Antibody edits at the surface of RsfS

The target is ribosomal silencing factor RsfS from Gammaproteobacteria: MAISADTTLLELASTALDDGKAKDMVTLDVRALTTVTDHMLICSGTSQRHVKSLAENLVKTCKDAGYQPSGIEGLDEGEWVLVDLGGVVAHVMQPQARAFYQLEKLWSMGPSSMDDSQADDAEIQE

The starting binder is an antibody Fv: VH: QVQLQQSGPRLVRPSQTLSLTCAISGDSVSTDLEQWSWIRQSPSRGLEWLGRTFYYGEWVNDYAVSVKSRITVNPDTSRNQFTLQLNSVTPEDTALYYCARGIVKTNAFDIWGQGTLVTVSS VL: QSALTQPASVSGSPGQSITISCTGTSSDISASGDLSWYQQHPDKAPKVLLYEDSKRASGVSSRFSGSKSGNTASLTISGLQAEDQADYHCSSFYFLLGLVFGGGTKLTVL

Structure prediction before any mutation:
């Protein structure tokens, strides 16, 4: 069964970051927690310049594939760069910023541990 | 009918901890994907969201960057309430403090407490 | 300074329609959630009017409507009434900033 355009964009963005040697990449489904986006990519760069390079390459790769980014935040500082691709938001961060803000702790929460004998766990939790 | 009732001291000295409590009736603090937030208001800063707690598979806390180093928001399921602790206060923390219920996904706050004016002064 | 800018005040006469704007302060601020709008009468807590840009909260009159185009959201109040005199606040969530409220708009009904 074909998966939505978000899956193709997510794979494209993940590949672009991996090609740039992003570290500790995490993908989160955030549709239950926010209206901002469907998926988050969180990864680390080793330096200010590496973070900037990762973000710039991601933007170029997505544009070349027909996915126009709606914005980039934090690029000049290179500590936490946000690239808004619509259905995907990428966070490219230096490790100390990533540890401080703890985005994946907040956004990785969910009922995945509810995949037991309880049927319809999402409906029960609502 | 869901209601939020605030309590706590109205005068706090600089460097101390501001502590407020919000009691919940007509709903449960542990209801999935309902957030329990603290929001303050001052003439100079307007409305400021401070932080929230909510349950989604486990308890989650989310704090505004401006206060993250000083704030704790805790649920208390046995008393059906949640609390604010704001450490090391200064006169700039003087404000009208509200607790509020909202939806995690939308950040729409449909139920608010009555407000507590907290003055930070020696 | 808030990332969401509202006019400090607007005014209208009973029966008219008025619009209050809420604009991101940077054209490059992205990855924001949907807008909510609140009404606040003097000495009262805010009351949610709209969420998800244009959905009315329970019990809110259809005279209140919302829209969003680009970086600007609008709250429109049709058939203006004396009791609409209040402060109006917008809010949205930003990954880099957290939950942000606009500075507020005082509506005067003339």
């Amino acid at each position: 069964m074909a998966i939505s355009a978000d899956t193709t964009l997510l794979e494209l963005a993940s590949t672009a970051l991996d090609d740039g040697k992003a570290k500790d990449m995490v993908t989160l489904d955030v549709r239950a927690l926010t209206t901002v986006t469907d998926h988050m990519l969180i990864c680390s760069g080793t330096s200010q310049r590496h973070v900037k390079s990762l973000a710039e390459n991601l933007v170029k790769t997505c544009k070349d594939a027909g996915y126009q980014p709606s914005g980039i935040e934090g690029l000049d500082e290179g500590e936490w760069v946000l690239v808004d691709l619509g259905g995907v938001v990428a966070h490219v961060m230096q490790p100390q910023a990533r540890a401080f803000y703890q985005l994946e702790k907040l956004w990785s929460m969910g009922p995945s541990s509810m995949d037991d004998s309880q049927a319809d766990d999402a409906e029960i939790q609502e | 009918q869901v209601q939020l009732q605030q309590s706590g001291p109205r005068l706090v000295r600089p460097s101390q901890t501001l502590s407020l409590t919000c009691a919940i009736s007509g709903d449960s603090v542990s209801t999935d994907l309902e957030q329990w937030s603290w929001i303050r208001q001052s003439p100079s800063r307007g409305l400021e969201w401070l932080g929230r707690t909510f349950y989604y598979g486990e308890w989650v806390n989310d704090y505004a960057v401006s206060v993250k180093s000083r704030i704790t928001v805790n649920p208390d399921t046995s008393r059906n309430q949640f609390t604010l602790q704001l450490n090391s206060v200064t006169p700039e923390d003087t404000a009208l403090y509200y607790c509020a219920r909202g939806i995690v996904k939308t950040n729409a706050f449909d139920i608010w407490g009555q407000g507590t004016l907290v003055t930070v002064s020696s | 300074q808030s990332a969401l800018t509202q006019p400090a005040s607007v005014s209208g006469s009973p029966g008219q329609s008025i619009t209050i704007s809420c604009t991101g302060t940077s054209s490059d601020i992205s990855a924001s959630g949907d807008l909510s709008w609140y009404q606040q009468h003097p000495d009262k807590a805010p009351k949610v009017l709209l969420y998800e840009d244009s959905k009315r909260a329970s019990g809110v009159s259809s005279r209140f409507s919302g829209s969003k185009s680009g970086n600007t959201a609008s709250l429109t109040i049709s058939g203006l009434q004396a009791e609409d005199q209040a402060d109006y606040h917008c809010s949205s969530f930003y990954f880099l900033l957290g939950l942000v409220f606009g500075g507020g708009t005082k509506l005067t009904v003339l």

The site includes a target loop from Arg31 to Thr37, strands bearing Met40, Glu73, Trp80, Leu82 and Val89, and a partly helical stretch around Leu106 and Trp107. Binder residues are marked heavy or light and numbered sequentially along each chain; all others belong to the target. Every structure and effect on binding here is a computed estimate, presumably reasonable but never measured.

1. Light Leu96, in CDR-L3, rests against Glu73, Trp80 and Leu82. Does tyrosine in its place help or hurt? Prediction: Neither. Tyrosine keeps those neighbours and adds a hydrogen bond to the Trp80 backbone without evident benefit, so leucine stays.

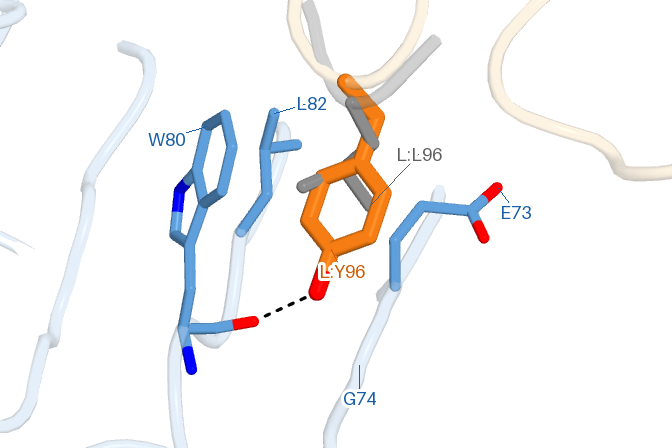
Tyrosine in place of light Leu96, with the old side chain gray, the new one orange, and target Glu73, Trp80 and Leu82 blue. Here and below, any dashes link polar atoms that lie close in one sampled model; only those that persist from model to model count as bonds in the text.

2. Heavy Lys105, in CDR-H3, hydrogen-bonds to the Arg31 backbone and lies along target Leu33, Thr34 and Thr35. Is a variant with isoleucine here a stronger or weaker binder? Prediction: Far weaker. No reliable bound arrangement emerges, and lysine stays. Isoleucine probably lacks the necessary reach, and its side chain cannot donate a hydrogen bond.

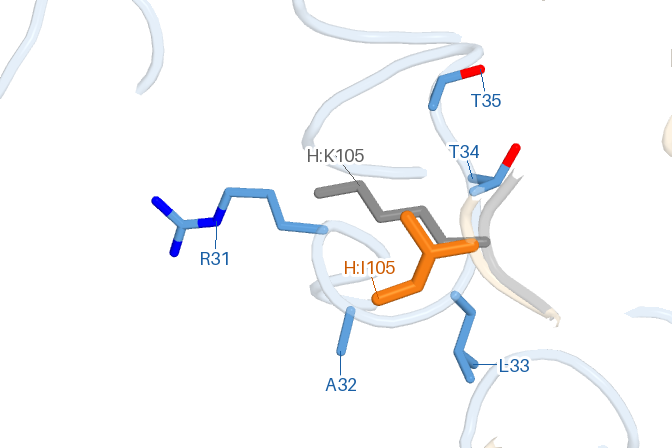
Isoleucine in place of heavy Lys105, overlaid on the earlier pose beside target Arg31 to Thr35.

3. Heavy Leu33, in CDR-H1, grazes target Ala32 and Leu33, while heavy Arg52, in CDR-H2, makes no lasting contact. What's the verdict on isoleucine and glutamine in their respective places? Prediction: Very unfavourable, with much weaker binding. The complex becomes uncertain, and both edits are dropped. The sparse original contacts do not explain the loss.

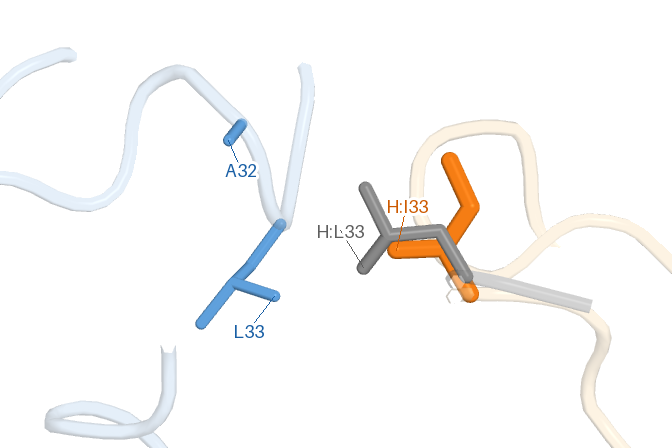
Isoleucine in place of heavy Leu33, with target Ala32 and Leu33.

4. Heavy Asp32, in CDR-H1, has no consistent partner on the target. Does asparagine in its place help or hurt? Prediction: Neither. Asparagine finds no partner either, suggesting that this charge matters little. Aspartate stays.

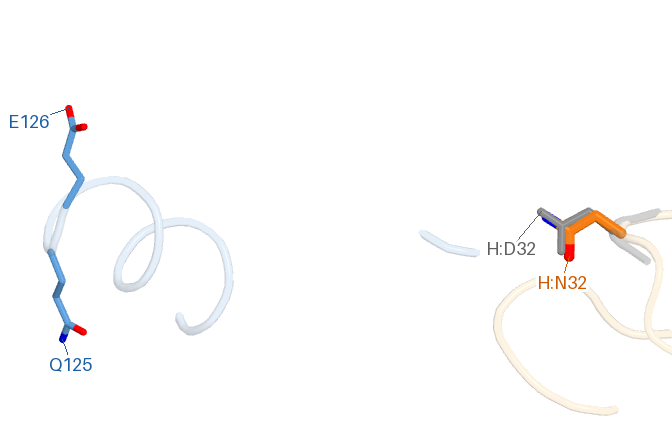
Asparagine in place of heavy Asp32, with target Gln125 and Glu126.

5. Is binding stronger or weaker with isoleucine in place of light Leu96, which meets Glu73, Trp80 and Leu82? Prediction: Neither, about on par with the best design so far. The same contacts persist, so this surface seems to tolerate different branching. The edit is not kept.

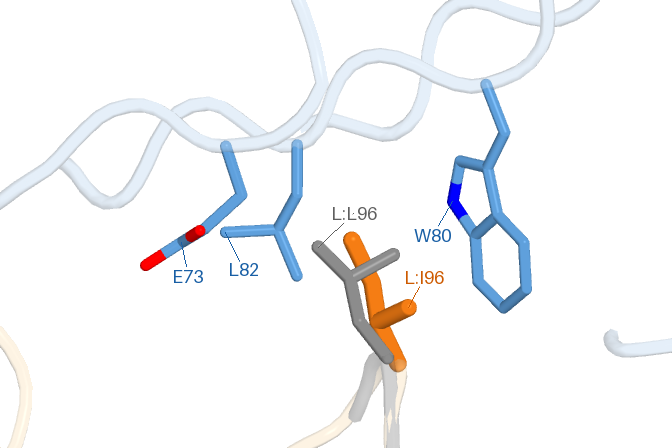
Isoleucine in place of light Leu96, with target Glu73, Trp80 and Leu82.

6. Heavy Tyr56, in CDR-H2, lies against target Ala32, Leu33, Met109, Gly110 and Pro111. What's the verdict on asparagine in its place? Prediction: Favourable, as binding improves, and the edit is carried forward. Asparagine hydrogen-bonds to the Ser108 backbone, and its own backbone bonds with that of Gly110. The binder shifts, bringing heavy Lys105 against Ala32 and taking heavy Glu58 and heavy Val60 off Met109. A small polar residue probably lets the two backbones approach more closely than a ring allows.

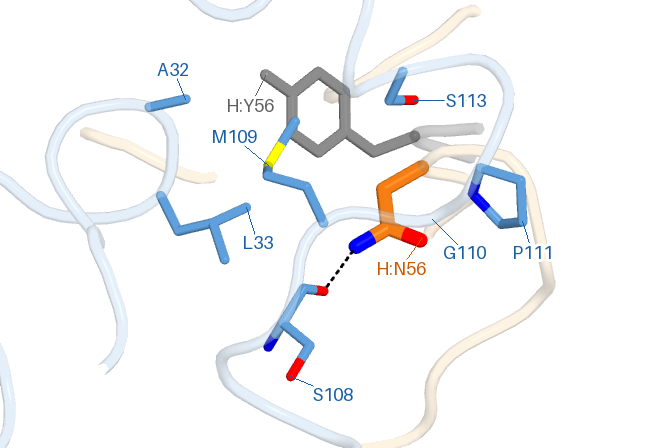
Asparagine in place of heavy Tyr56, with target Ala32, Leu33 and Ser108 to Pro111.

7. Heavy Lys105 now runs along target Ala32 to Thr35 and bonds to the backbones of Arg31 and Thr35. Does valine in its place help or hurt? Prediction: It hurts badly. The binder cannot be placed with confidence, and lysine stays. As with isoleucine, a short, branched hydrocarbon seems a poor substitute for a long chain tipped with an amine.

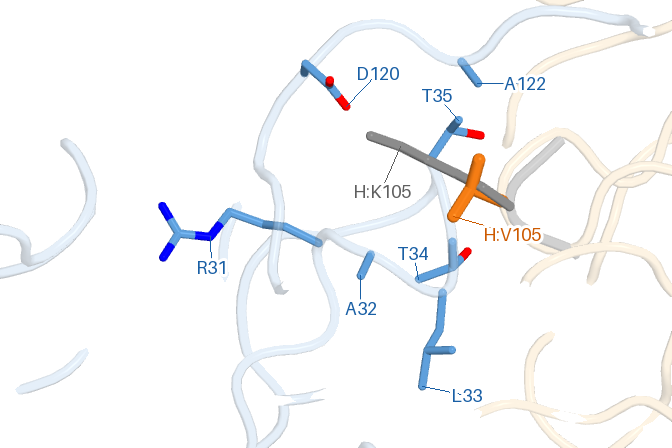
Valine in place of heavy Lys105, overlaid on the earlier pose beside target Arg31 to Thr35.

8. Heavy Leu33 brushes target Ala32, Leu33 and Met109, and heavy Arg101, in CDR-H3, hydrogen-bonds to the Glu126 backbone. Is binding stronger or weaker with valine and tryptophan in their respective places? Prediction: Weaker, so neither is kept. Valine only skims the target, and tryptophan makes no stable contact. In the shifted complex, heavy Gly57 gains a backbone bond to Ser112, but heavy Lys105 loses Arg31 and Ala32. The lost hydrogen bonds may be the cost, though either edit could be responsible.

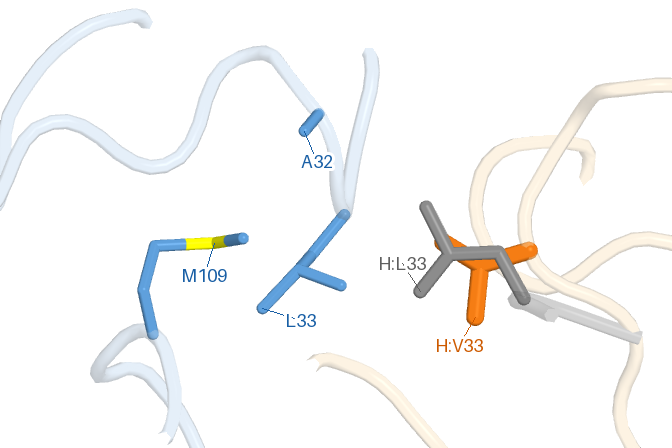
Valine in place of heavy Leu33, with target Ala32, Leu33 and Met109.

9. Heavy Asn56 bonds to Ser108 and Gly110, while heavy Ala108, in CDR-H3, has no regular contact. What's the verdict on phenylalanine and threonine in their respective places? Prediction: Unfavourable, with weaker binding. Phenylalanine trades the hydrogen bonds for packing against target Ala32, Leu33 and Met109, and threonine finds no partner. The binder moves, regaining other contacts with Met109 but pulling heavy Lys68 off Phe100 and Tyr101. This fits the reading of step 6, although the threonine may contribute. Both edits are dropped.

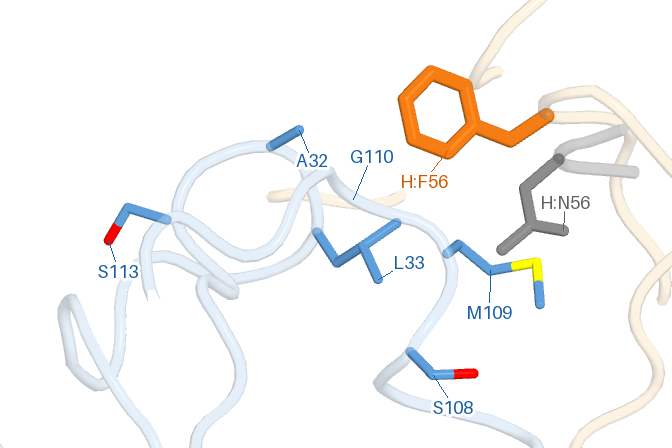
Phenylalanine in place of heavy Asn56, with target Ala32, Leu33 and Ser108 to Gly110.

10. With heavy Asn56 present, does tyrosine in place of light Leu96, still against Glu73, Trp80 and Leu82, help or hurt? Prediction: Neither, and leucine stays. Tyrosine again adds a bond to the Trp80 backbone. Light Asp34 gains a bond to Thr35 while light Phe95 loses His91, changes that may offset each other.

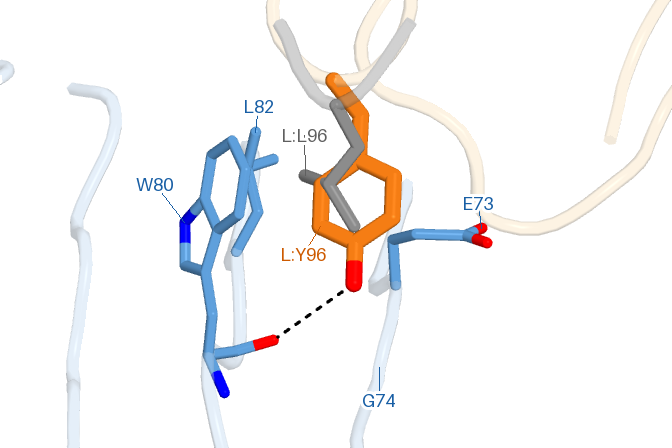
Tyrosine in place of light Leu96, with target Glu73, Gly74, Trp80 and Leu82.

11. Heavy Gly57, in CDR-H2, skims Gly110 to Ser113, and light Leu96 has its usual three neighbours. Is binding stronger or weaker with lysine and phenylalanine in their respective places? Prediction: About on par, so neither is kept. Phenylalanine preserves leucine's contacts. The pose shifts, with lysine leaning on Gly110 and heavy Asn56 losing its backbone bond there, perhaps an even trade.

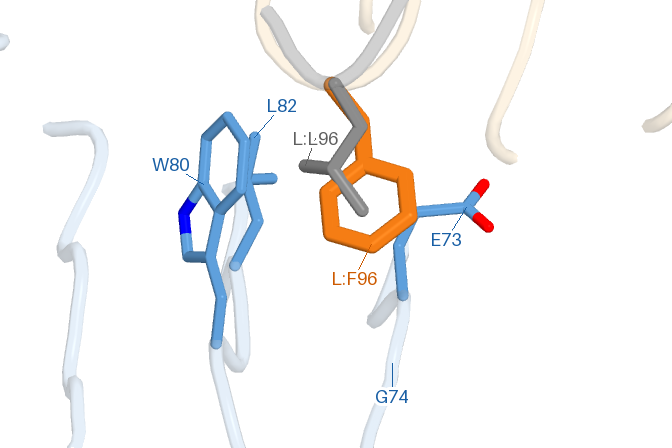
Phenylalanine in place of light Leu96, with target Glu73, Trp80 and Leu82.

12. Light Phe93, in CDR-L3, sits against Trp107. What's the verdict on tyrosine in its place? Prediction: Favourable, with improved binding, and the edit joins the best design so far. The ring still meets Trp107, and no new contact explains the gain. The hydroxyl may suit a partly exposed position.

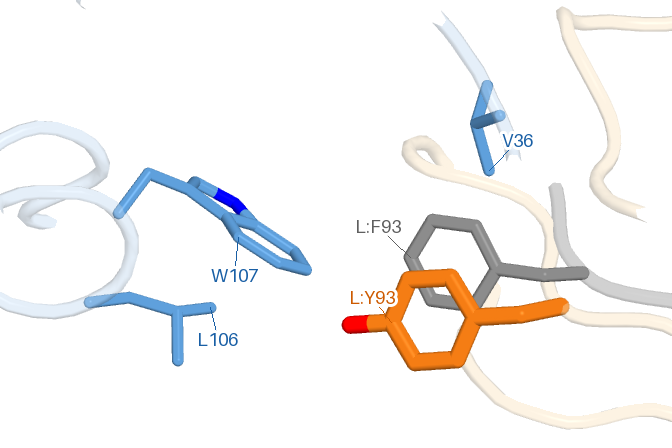
Tyrosine in place of light Phe93, with target Val36, Leu106 and Trp107.

13. Light Phe95, in CDR-L3, nestles among Thr34, Val36, Thr37, Met40, Leu82, Val89, His91 and Trp107. Does tyrosine in its place help or hurt? Prediction: It hurts greatly. No dependable complex results, and phenylalanine stays. This largely hydrophobic pocket probably offers a hydroxyl neither room nor a suitable partner.

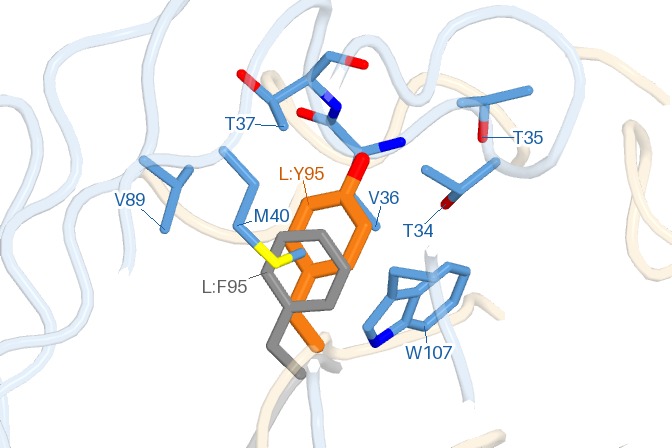
Tyrosine in place of light Phe95, overlaid on the earlier pose with target Val36, Met40, Val89 and Trp107.

14. Is binding stronger or weaker with proline in place of light Phe95, which occupies that same pocket? Prediction: Far weaker. The binder's placement is uncertain, and the edit is dropped. Proline would likely leave much of the pocket empty and may also bend the loop.

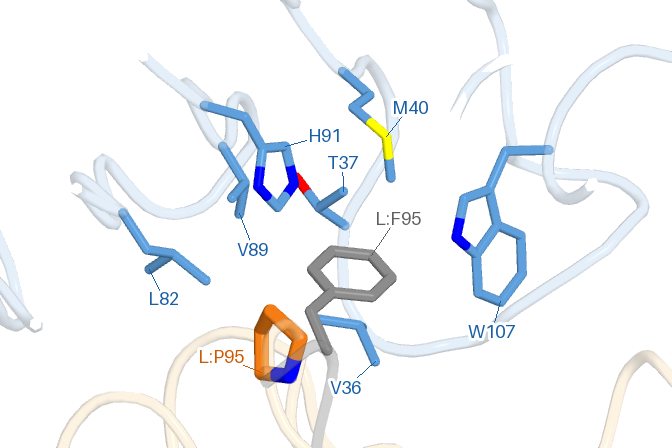
Proline in place of light Phe95, overlaid on the earlier pose with target Val36, Met40, Leu82, Val89 and Trp107.

15. Heavy Phe54, in CDR-H2, presses on Leu106, and light Gly33, in CDR-L1, lightly touches Thr35 and Val36. What's the verdict on methionine and alanine in their respective places? Prediction: Unfavourable, as binding weakens. Methionine only grazes Leu106, and alanine holds no contact. Heavy Val60 reaches target Lys105, but the light chain loses backbone bonds to Glu73 and Thr35. Looser packing, a disturbed CDR-L1 or both could be the cause. Neither edit is kept.

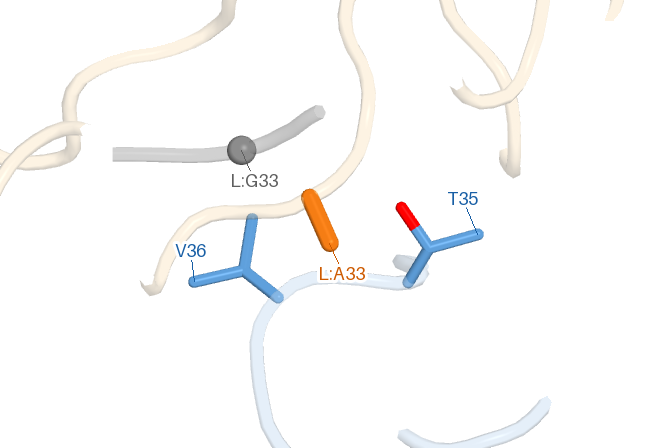
Alanine in place of light Gly33, with target Thr35 and Val36.

16. Light Ser30, in CDR-L1, touches Glu73 and bonds to it through its own backbone, while light Leu96 meets Glu73, Trp80 and Leu82. Do arginine and tyrosine in their respective places help or hurt? Prediction: They help, and both are kept. Arginine merely brushes Ser70, while tyrosine retains the packing and bonds to the Trp80 backbone. Light Asp34 loses its packing against Thr35, and light Phe95 loses Leu82 and His91, so contacts do not readily explain the gain. Tyrosine alone is neutral in earlier designs, which suggests a role for arginine or the combination without isolating either.

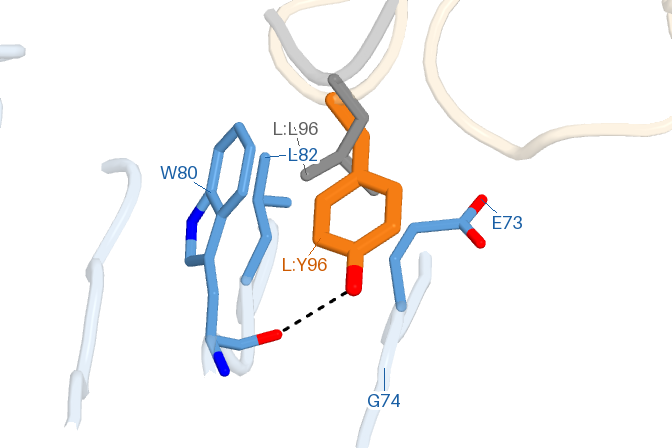
Tyrosine in place of light Leu96, beside target Glu73, Gly74, Trp80 and Leu82.

The best design overall carries heavy Asn56, light Arg30, light Tyr93 and light Tyr96. It has a confidently modelled interface and is predicted to bind far better than the start: VH: QVQLQQSGPRLVRPSQTLSLTCAISGDSVSTDLEQWSWIRQSPSRGLEWLGRTFYNGEWVNDYAVSVKSRITVNPDTSRNQFTLQLNSVTPEDTALYYCARGIVKTNAFDIWGQGTLVTVSS VL: QSALTQPASVSGSPGQSITISCTGTSSDIRASGDLSWYQQHPDKAPKVLLYEDSKRASGVSSRFSGSKSGNTASLTISGLQAEDQADYHCSSYYFYLGLVFGGGTKLTVL

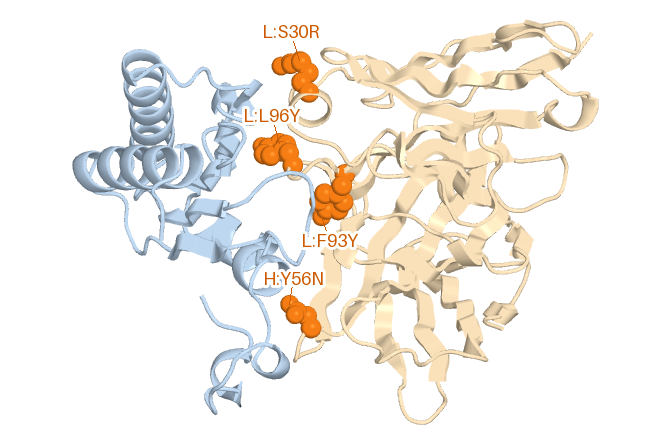
The whole final complex, with the target pale blue, the binder pale orange and side chains that differ from the start as orange spheres.

What does RsfS want from a binder? The predictions favour phenylalanine at light 95 for the hydrophobic pocket, and lysine at heavy 105 to lie along the target loop and reach the Arg31 backbone. They prefer small, polar asparagine at heavy 56 beside the Ser108 and Gly110 backbones, and tyrosine at light 93 against Trp107. Light 96 accepts several bulky side chains, with tyrosine favoured when paired with arginine at light 30.

The predictions argue most clearly against tyrosine or proline at light 95, branched hydrophobic residues at heavy 105, and an aromatic ring at heavy 56. Less certainly, since the evidence comes from paired edits, they favour keeping heavy Phe54 against Leu106 and leaving light Gly33, heavy Leu33, heavy Arg52 and heavy Arg101 unchanged.